A minibinder against a Vibrio DUF4468 domain-containing protein

A tyrosine on one strand of the target offers its broad aromatic ring to the binder, with an isoleucine nearby and acidic residues scattered around the site. The target is a DUF4468 domain-containing protein from Vibrio, possibly just one domain of it, and the binder has 89 residues. Every structure here is computed, as is every verdict on binding; nothing is measured.

Target sequence: MFIKRFLISLLFVYSSTSSAIVNKIKLDNNVYLSIENQTVEYYPYSLNIKTEEETIKVDQYPEEGGKPVFNGMAVIKSEDKSVILVQFYWKVKHADIDGLEYQTYSYRYDGNNVFINENLNKEKALSGFKGCYYDIDGLCEESLYSYDTIDKIKQYIKGLYL

Starting binder: MKLKYEAYDSSRREHYPLDLEIDGDKATITYDGKTYTYEYDENASDHYLYRQKNEDGVAFYLDKDGIVYVIEVDKKNKQARLLIFRPKR

Here is the predicted structure of the unmutated complex.
């Protein structure tokens, strides 16, 4: 009887520790960065750093007039510090606009910690709207945004350091 | 009528304000250190109270739910940026 209760408890523990991982990349030996679903009101995704010993939430991503869509995560490695890039988009249909709002978030990994890269986040190329802006006659004036994939963002950021 | 708005810039983790003043058919917004004046345009949309395009490439919309939309337009480069401001709570 006690053995059956113990086995049931182990099964539930394993089930409850299942992670809703959206994306995961390796930063270092035994150090991973992951995008995960979470049940925090208005913040459906988190960015977590995972080591052998712990999981630490680094950031979380908001609902902005709709649910965000994860669009990619990348790392640009360097000798001292790595740049981490995380891209989302939101479907936007408000006012006279209809399209996708993109936002890329940047972070710095220094071998120990992950920090929000506030200066790089100010780059205009990291955000933009792709879609229609309707004029008074109801005609679409197309808004262009070239950096609509994580790979294009990665190439742009590499170009800044060269 | 004077109303306080804010938008959250999640990439910079910053809130930044917009001041809205409505005086009859005129709306004045102040955000990012700049002031823009708009005229009511009943032909713009049944959904929006104020709309103006392109004096400085900044369109302003106030919807019937009290949400402010600002669209920064660069027609030369075919780029737009949407900002959504909500009443300050």
């Amino acid at each position: 009887m006690f053995i059956k209760r113990f086995l049931i408890s182990l099964l539930f523990v394993y089930s409850s520790t299942s992670s809703a991982i959206v994306n995961k990349i390796k930063l270092d030996n035994n150090v991973y960065l992951s995008i995960e679903n979470q049940t925090v009101e208005y913040y459906p995704y988190s960015l977590n750093i995972k080591t052998e010993e712990e999981t630490i939430k680094v950031d979380q991503y908001p609902e902005e007039g709709g649910k965000p869509v994860f669009n990619g995560m990348a790392v640009i490695k360097s000798e001292d510090k790595s740049v981490i890039l995380v891209q989302f988009y939101w479907k936007v249909k408000h006012a006279d606009i209809d399209g996708l709002e993109y936002q890329t978030y940047s972070y710095r990994y220094d071998g120990n910690n992950v920090f929000i890269n506030e200066n790089l986040n100010k780059e205009k190329a990291l955000s933009g709207f792709k879609g229609c802006y309707y004029d008074i006659d109801g005609l679409c004036e197309e808004s262009l945004y070239s950096y609509d994939t994580i790979d294009k963002i990665k190439q742009y950021i590499k170009g800044l350091y060269l | 009528m004077k109303l306080k708005y804010e938008a959250y810039d999640s990439s910079r983790r910053e809130h930044y304000p917009l001041d809205l003043e409505i005086d009859g058919d005129k709306a004045t917004i102040t955000y990012d250190g700049k002031t823009y004046t708009y005229e009511y345009d009943e032909n713009a949309s049944d959904h929006y109270l104020y709309r103006q395009k392109n004096e400085d490439g900044v369109a302003f919309y106030l919807d019937k739910d009290g949400i402010v939309y600002v669209i920064e337009v660069d027609k030369k480069n075919k780029q737009a940026r949407l900002l959504i401001f909500r009443p300050k709570r």

That tyrosine is target Tyr133. Binder Ile71 and Val73 rest on it, and binder Ile71 and Leu82 meet target Ile97. Elsewhere, binder Ser10 and Ser11 hydrogen-bond to target Tyr105 and Asn121. All substitutions are in the binder, and each variant is built on and compared with the current lead, initially the starting design.

The combination p.Arg51Asp/p.Ile71Leu/p.Ala80Ser is likely detrimental to binding. No reliable complex emerges. Binder Arg51 forms a salt bridge with target Asp96 in the starting design, so an aspartate could turn attraction into repulsion, but its effect cannot be separated from the others.

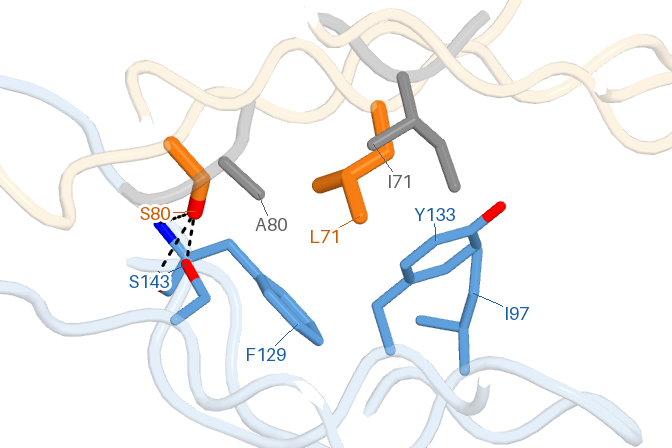
p.Ala80Ser and p.Ile71Leu near target Ile97, Phe129, Tyr133 and Ser143, with old side chains gray, new ones orange and target residues blue. These views use one predicted model apiece and draw its polar contacts as dashes; only those that persist from model to model count as bonds in the text.

The p.Arg12Leu/p.His47Ser variant gains predicted affinity and becomes the current lead. Binder Arg12 only grazes target Lys122, whereas leucine settles against both Asn121 and Lys122. Removing a positive charge beside a lysine while adding nonpolar contact plausibly helps. Position 47 makes no lasting contact either way, and binder Tyr48 stops leaning on target Ala95.

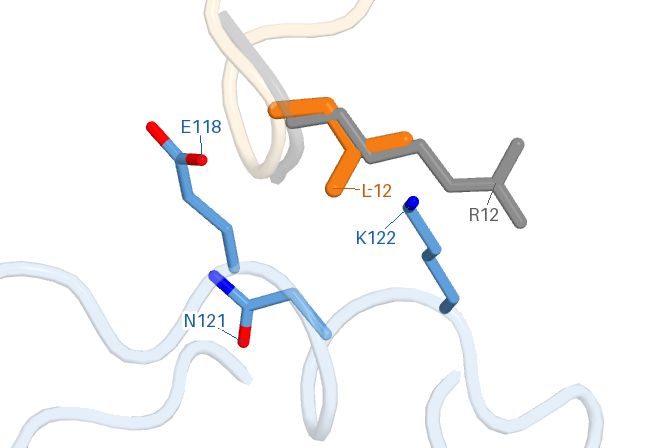
p.Arg12Leu beside target Glu118, Asn121 and Lys122.

With p.Ser11Thr/p.Asp46Lys, binding is expected to decrease. Binder Ser11 touches target Tyr105 and hydrogen-bonds through the backbone with Asn121; threonine merely touches Asn121, which binder Leu12 now leaves. The branched side chain may fit this loop poorly. Position 46 has no steady partner before or after.

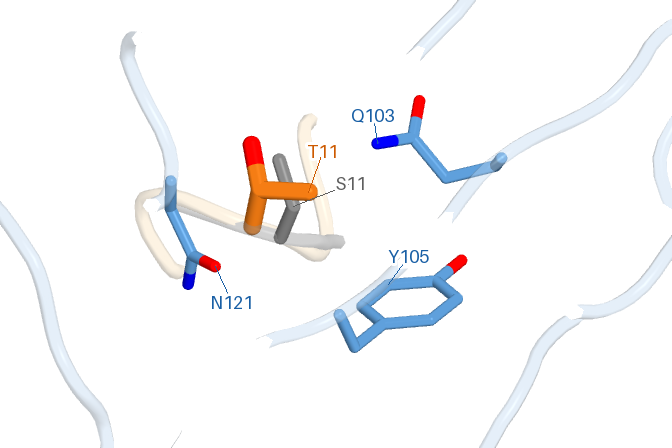
p.Ser11Thr near target Gln103, Tyr105 and Asn121.

The pair p.Leu12Ser/p.Arg81Gln is likely very detrimental to binding. The binder cannot be placed with confidence. Serine lacks the bulk that binder Leu12 lays against target Asn121 and Lys122, the likelier explanation given that binder Arg81 has no stable contact to lose.

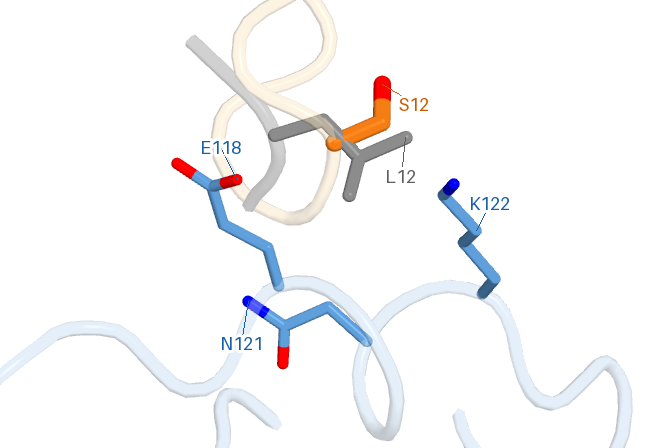
p.Leu12Ser beside target Glu118, Asn121 and Lys122.

The p.Ile71Met/p.Lys75Trp/p.Leu82Val variant loses much of its predicted affinity. Its binding mode is uncertain. It reshapes two binder side chains that cover target Val92, Ile97 and Tyr133, and removes the lysine paired with target Glu141; any of these could matter.

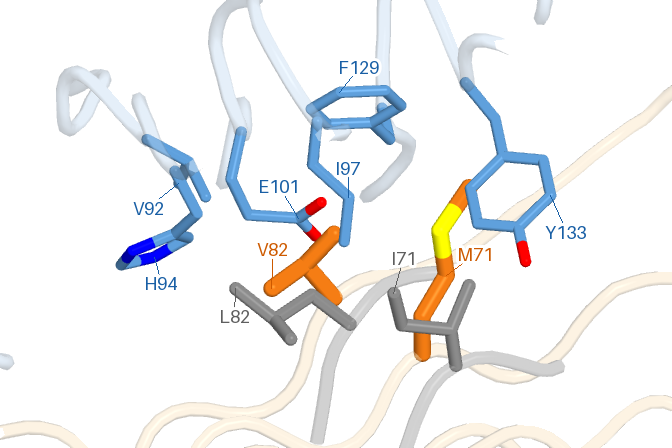
p.Leu82Val and p.Ile71Met among target Val92, Ile97, Phe129 and Tyr133.

Binding is expected to weaken with p.Tyr61Lys/p.Tyr69Phe/p.Lys78His. Binder Lys61 forms a salt bridge with target Asp96 but gives up the tyrosine's contact with Ala95. Binder Phe69 keeps target His94 and adds Ile97, while binder His78 preserves the backbone pairing with target Leu144. Perhaps a salt bridge is poor compensation for the aromatic ring at 61.

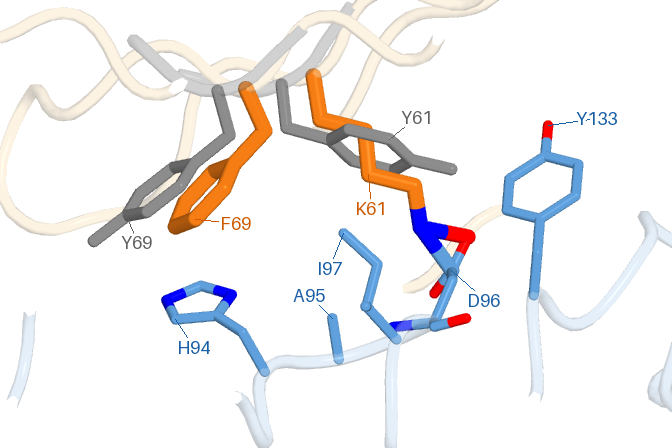
p.Tyr61Lys and p.Tyr69Phe near target His94, Ala95, Asp96 and Ile97.

For p.Ser11Thr/p.Ala59Leu, the likely result is a large loss of binding. Binder Thr11 again loses target Tyr105 and the hydrogen bond to Asn121, and binder Leu12 again leaves Asn121, which casts suspicion on threonine. Binder Leu59 only brushes target Tyr133, as alanine does, while binder Ile71 slips off that ring.

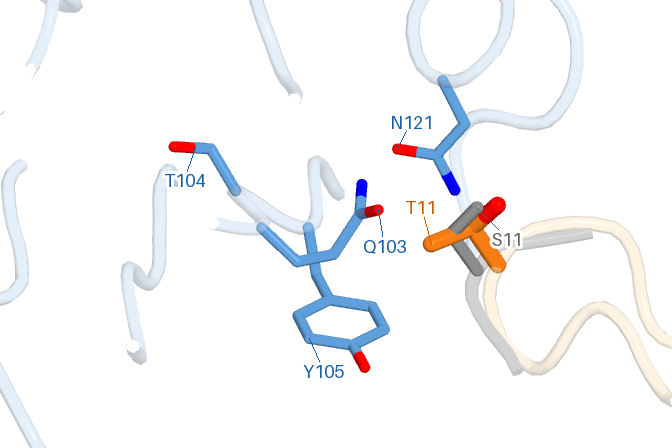
p.Ser11Thr beside target Gln103, Thr104, Tyr105 and Asn121.

The p.Ser10Glu/p.Ile71Glu variant drops sharply in predicted affinity. No dependable arrangement is found. Binder Ser10 sits against target Pro62 and hydrogen-bonds to Tyr105, while binder Ile71 lies on target Ile97 and Tyr133. Glutamate is probably too large for the first spot and too costly to bury in the second.

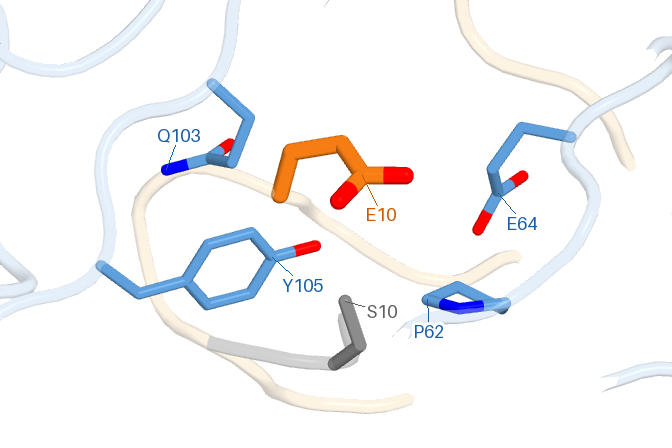
p.Ser10Glu, overlaid on the earlier design's pose, near target Pro62, Glu64, Gln103 and Tyr105.

With p.Tyr8Val/p.Lys75His, binding is expected to fall. Binder Val8 meets target Pro62, where tyrosine only skims Tyr43 and Glu64, and position 75 trades its salt bridge to target Glu141 for a hydrogen bond. The binder shifts, bringing its Ile84 against target Glu64 but breaking the hydrogen bonds of its Ser10 and Ser11 and pulling its Leu12 off target Asn121. Those losses may outweigh the gains.

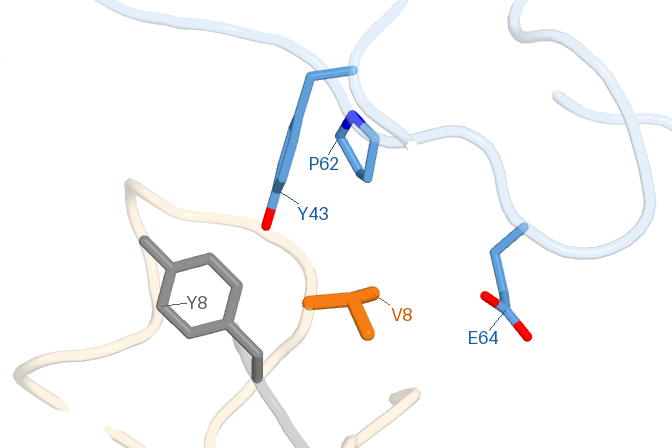
p.Tyr8Val near target Tyr43, Pro62 and Glu64.

The combination p.Leu12Met/p.Val73His/p.Lys78Asp is likely to harm binding severely. The model settles on no trustworthy complex. The substitutions disturb separate contacts, with target Asn121 and Lys122, Tyr133, and Leu144 respectively, so the cause is unresolved.

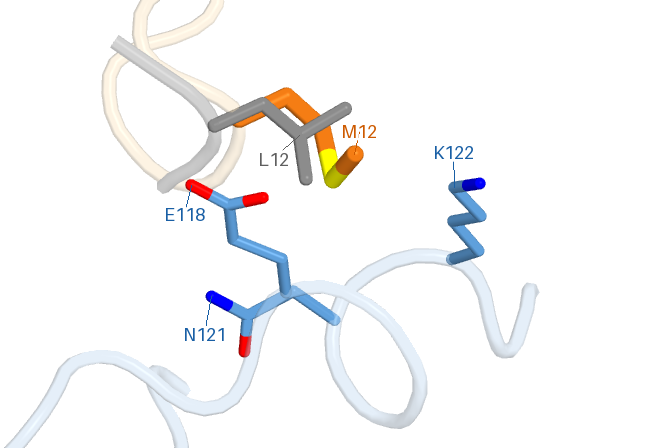
p.Leu12Met beside target Glu118, Asn121 and Lys122.

The p.Leu12Glu/p.Ile84Glu variant suffers a large loss of predicted affinity. Its placement is again unreliable. Glutamate at binder position 12 might seem to suit target Lys122, but it replaces a nonpolar contact and brings charge near target Glu118. Binder Ile84 has no steady contact in the current lead, though a charge there may also cost something.

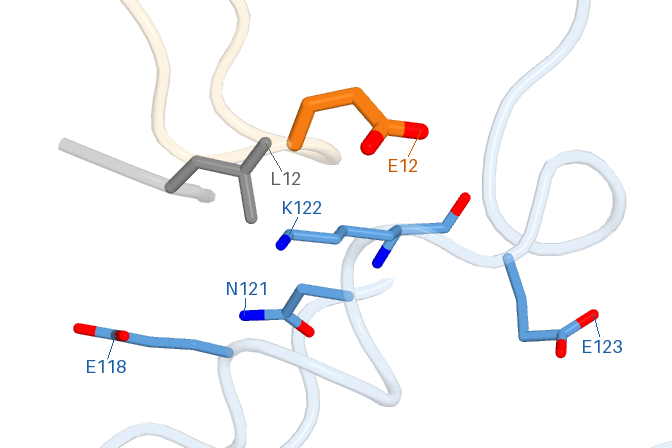
p.Leu12Glu, overlaid on the earlier design's pose, near target Glu118, Asn121, Lys122 and Glu123.

With p.Arg51Pro/p.Ile71Leu/p.Arg86Tyr, binding is expected to increase greatly, and this becomes the current lead. The binder shifts, and its Leu71 adds target Phe129 to Ile97 and Tyr133. Binder Tyr86 hydrogen-bonds to the backbone of target Gly65, which arginine only grazes. Binder Arg51 has no steady partner by this stage, and proline lightly touches target Tyr134, Asp135 and Ile136.

Binder Tyr61 also reaches target Ile97 but loses its hydrogen bond to Asp96, which now bonds with the backbone of binder Ser47 and lies close to the like charge of binder Asp46. The salt bridge to target Glu141 disappears. Fuller hydrophobic packing is a plausible explanation, but Leu71 also appears in the weaker first variant and cannot take the credit alone.

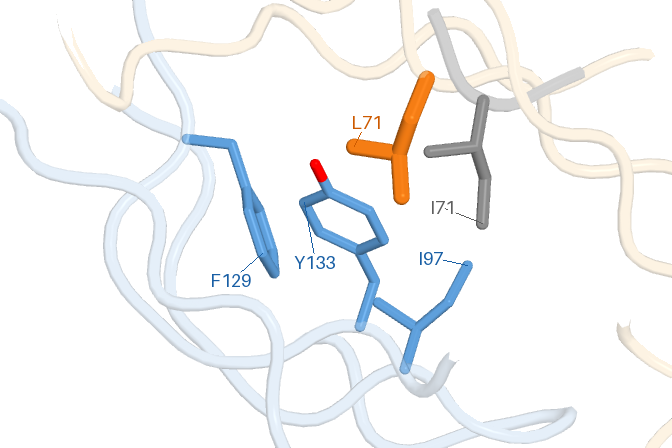
p.Ile71Leu among target Ile97, Phe129 and Tyr133.

The pair p.Lys53Gly/p.Gln79Leu is likely unfavorable for binding. Glycine gives up a faint contact with target Asp135. Binder Leu79 reaches target Lys124 and Ala125, rather than skimming Ser143 and Leu144, and binder Asp9 and Ser10 gain contacts. However, binder Lys78 and Ala80 lose backbone hydrogen bonds to target Leu144 and Ser143, and binder Leu71 leaves target Ile97, suggesting that the strand is pulled out of place.

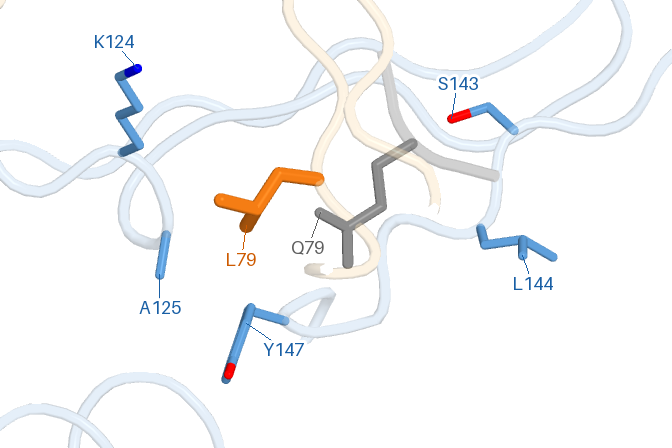
p.Gln79Leu near target Lys124, Ala125, Ser143 and Leu144.

The p.Leu12Met/p.Ala80Gly variant loses predicted affinity. Binder Met12 keeps target Asn121 and Lys122, and binder Gly80 keeps the backbone bonds to target Phe129 and Ser143. Only the contact between binder Leu71 and target Ile97 goes, so the contacts explain little; glycine may loosen the strand.

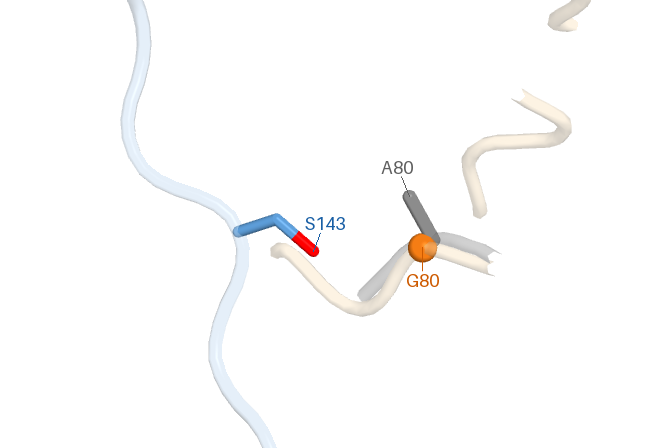
p.Ala80Gly beside target Ser143.

Binding is expected to fall steeply with p.Pro51Ile/p.Tyr61Glu/p.Arg81Tyr. Binder Tyr61 spans target Ala95 through Ile97 and hydrogen-bonds to the Tyr134 backbone. Glutamate instead bonds to target His94 and presses its charge against Asp96, a probable penalty. Binder Ile51 makes no lasting contact, and binder Tyr81 touches target Ser127 as arginine does. Around target Asp96, binder Tyr50 moves in while binder Asp46 and Ser47 withdraw.

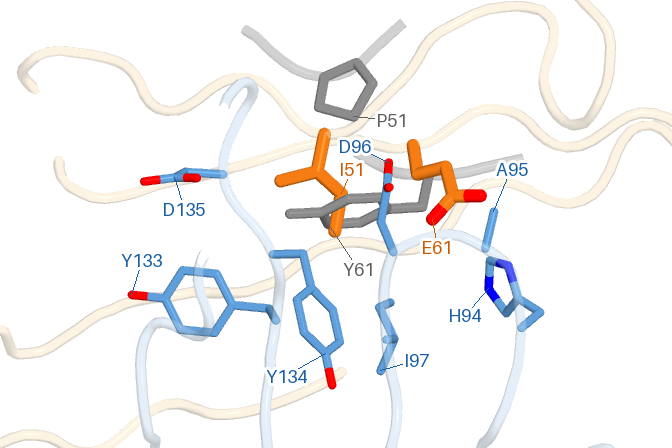
p.Tyr61Glu and p.Pro51Ile near target His94, Asp96, Ile97 and Tyr134.

The pair p.Lys53Leu/p.Ala59Leu is likely beneficial for binding and is carried forward. Binder Leu53 makes a backbone hydrogen bond with target Asp135, which lysine only brushes, and binder Pro51 pairs backbone to backbone with target Ile136. Binder Leu59 now rests on target Tyr133, where alanine has no steady contact. It only grazes that ring alongside p.Ser11Thr, so its fit may depend on the shifted pose.

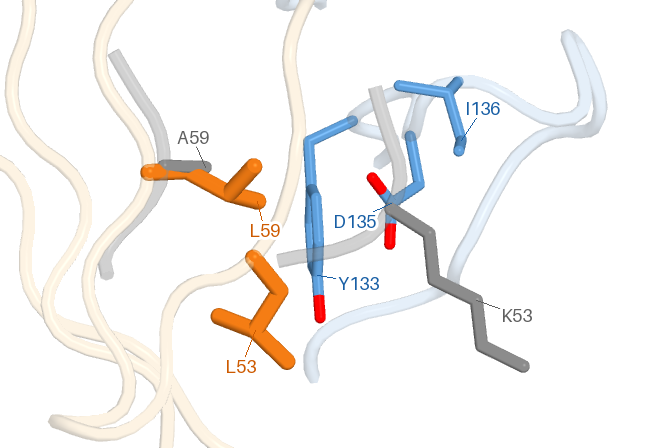
p.Ala59Leu and p.Lys53Leu near target Tyr133, Asp135 and Ile136.

This design, p.Arg12Leu/p.His47Ser/p.Arg51Pro/p.Lys53Leu/p.Ala59Leu/p.Ile71Leu/p.Arg86Tyr, is the best overall, with a confidently modelled interface and predicted binding far stronger than at the start.

Final binder: MKLKYEAYDSSLREHYPLDLEIDGDKATITYDGKTYTYEYDENASDSYLYPQLNEDGVLFYLDKDGIVYVLEVDKKNKQARLLIFYPKR

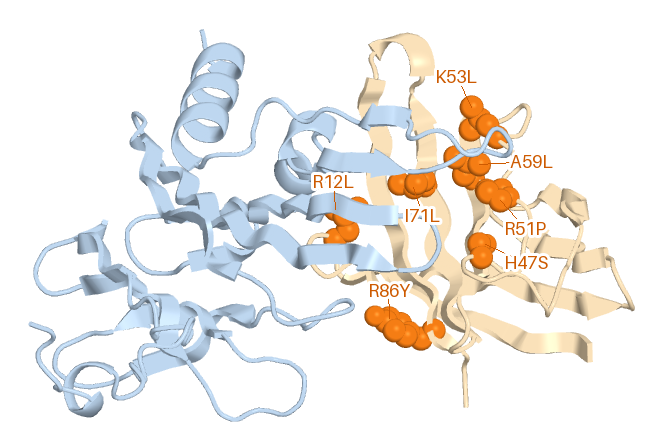
The final complex, with the target pale blue, the binder pale orange and side chains that differ from the start as orange spheres.

The predictions favor nonpolar cover for target Ile97, Phe129 and Tyr133, supplied by binder Leu59, Leu71, Val73 and Leu82, with aromatic rings at binder positions 61 and 69 along target His94 through Ile97. They also favor small serines at binder positions 10 and 11 by target Tyr105, leucine at 12 against target Asn121 and Lys122, and a retained Arg13 paired with target Asp59. Backbone hydrogen bonds secure the edges: binder Pro51 and Leu53 to target Ile136 and Asp135, and binder Lys78 and Ala80 to target Leu144, Phe129 and Ser143. Binder Tyr86 adds one to the backbone of target Gly65.

Because substitutions always come in groups, the warnings are inferences. The predictions disfavor threonine at binder position 11, serine at 12, acidic side chains at 10, 12, 51, 61 or 71, and changes that loosen the strand from 78 to 80. The starting salt bridges to target Asp96 and Glu141 appear dispensable when close packing and backbone pairing take their place.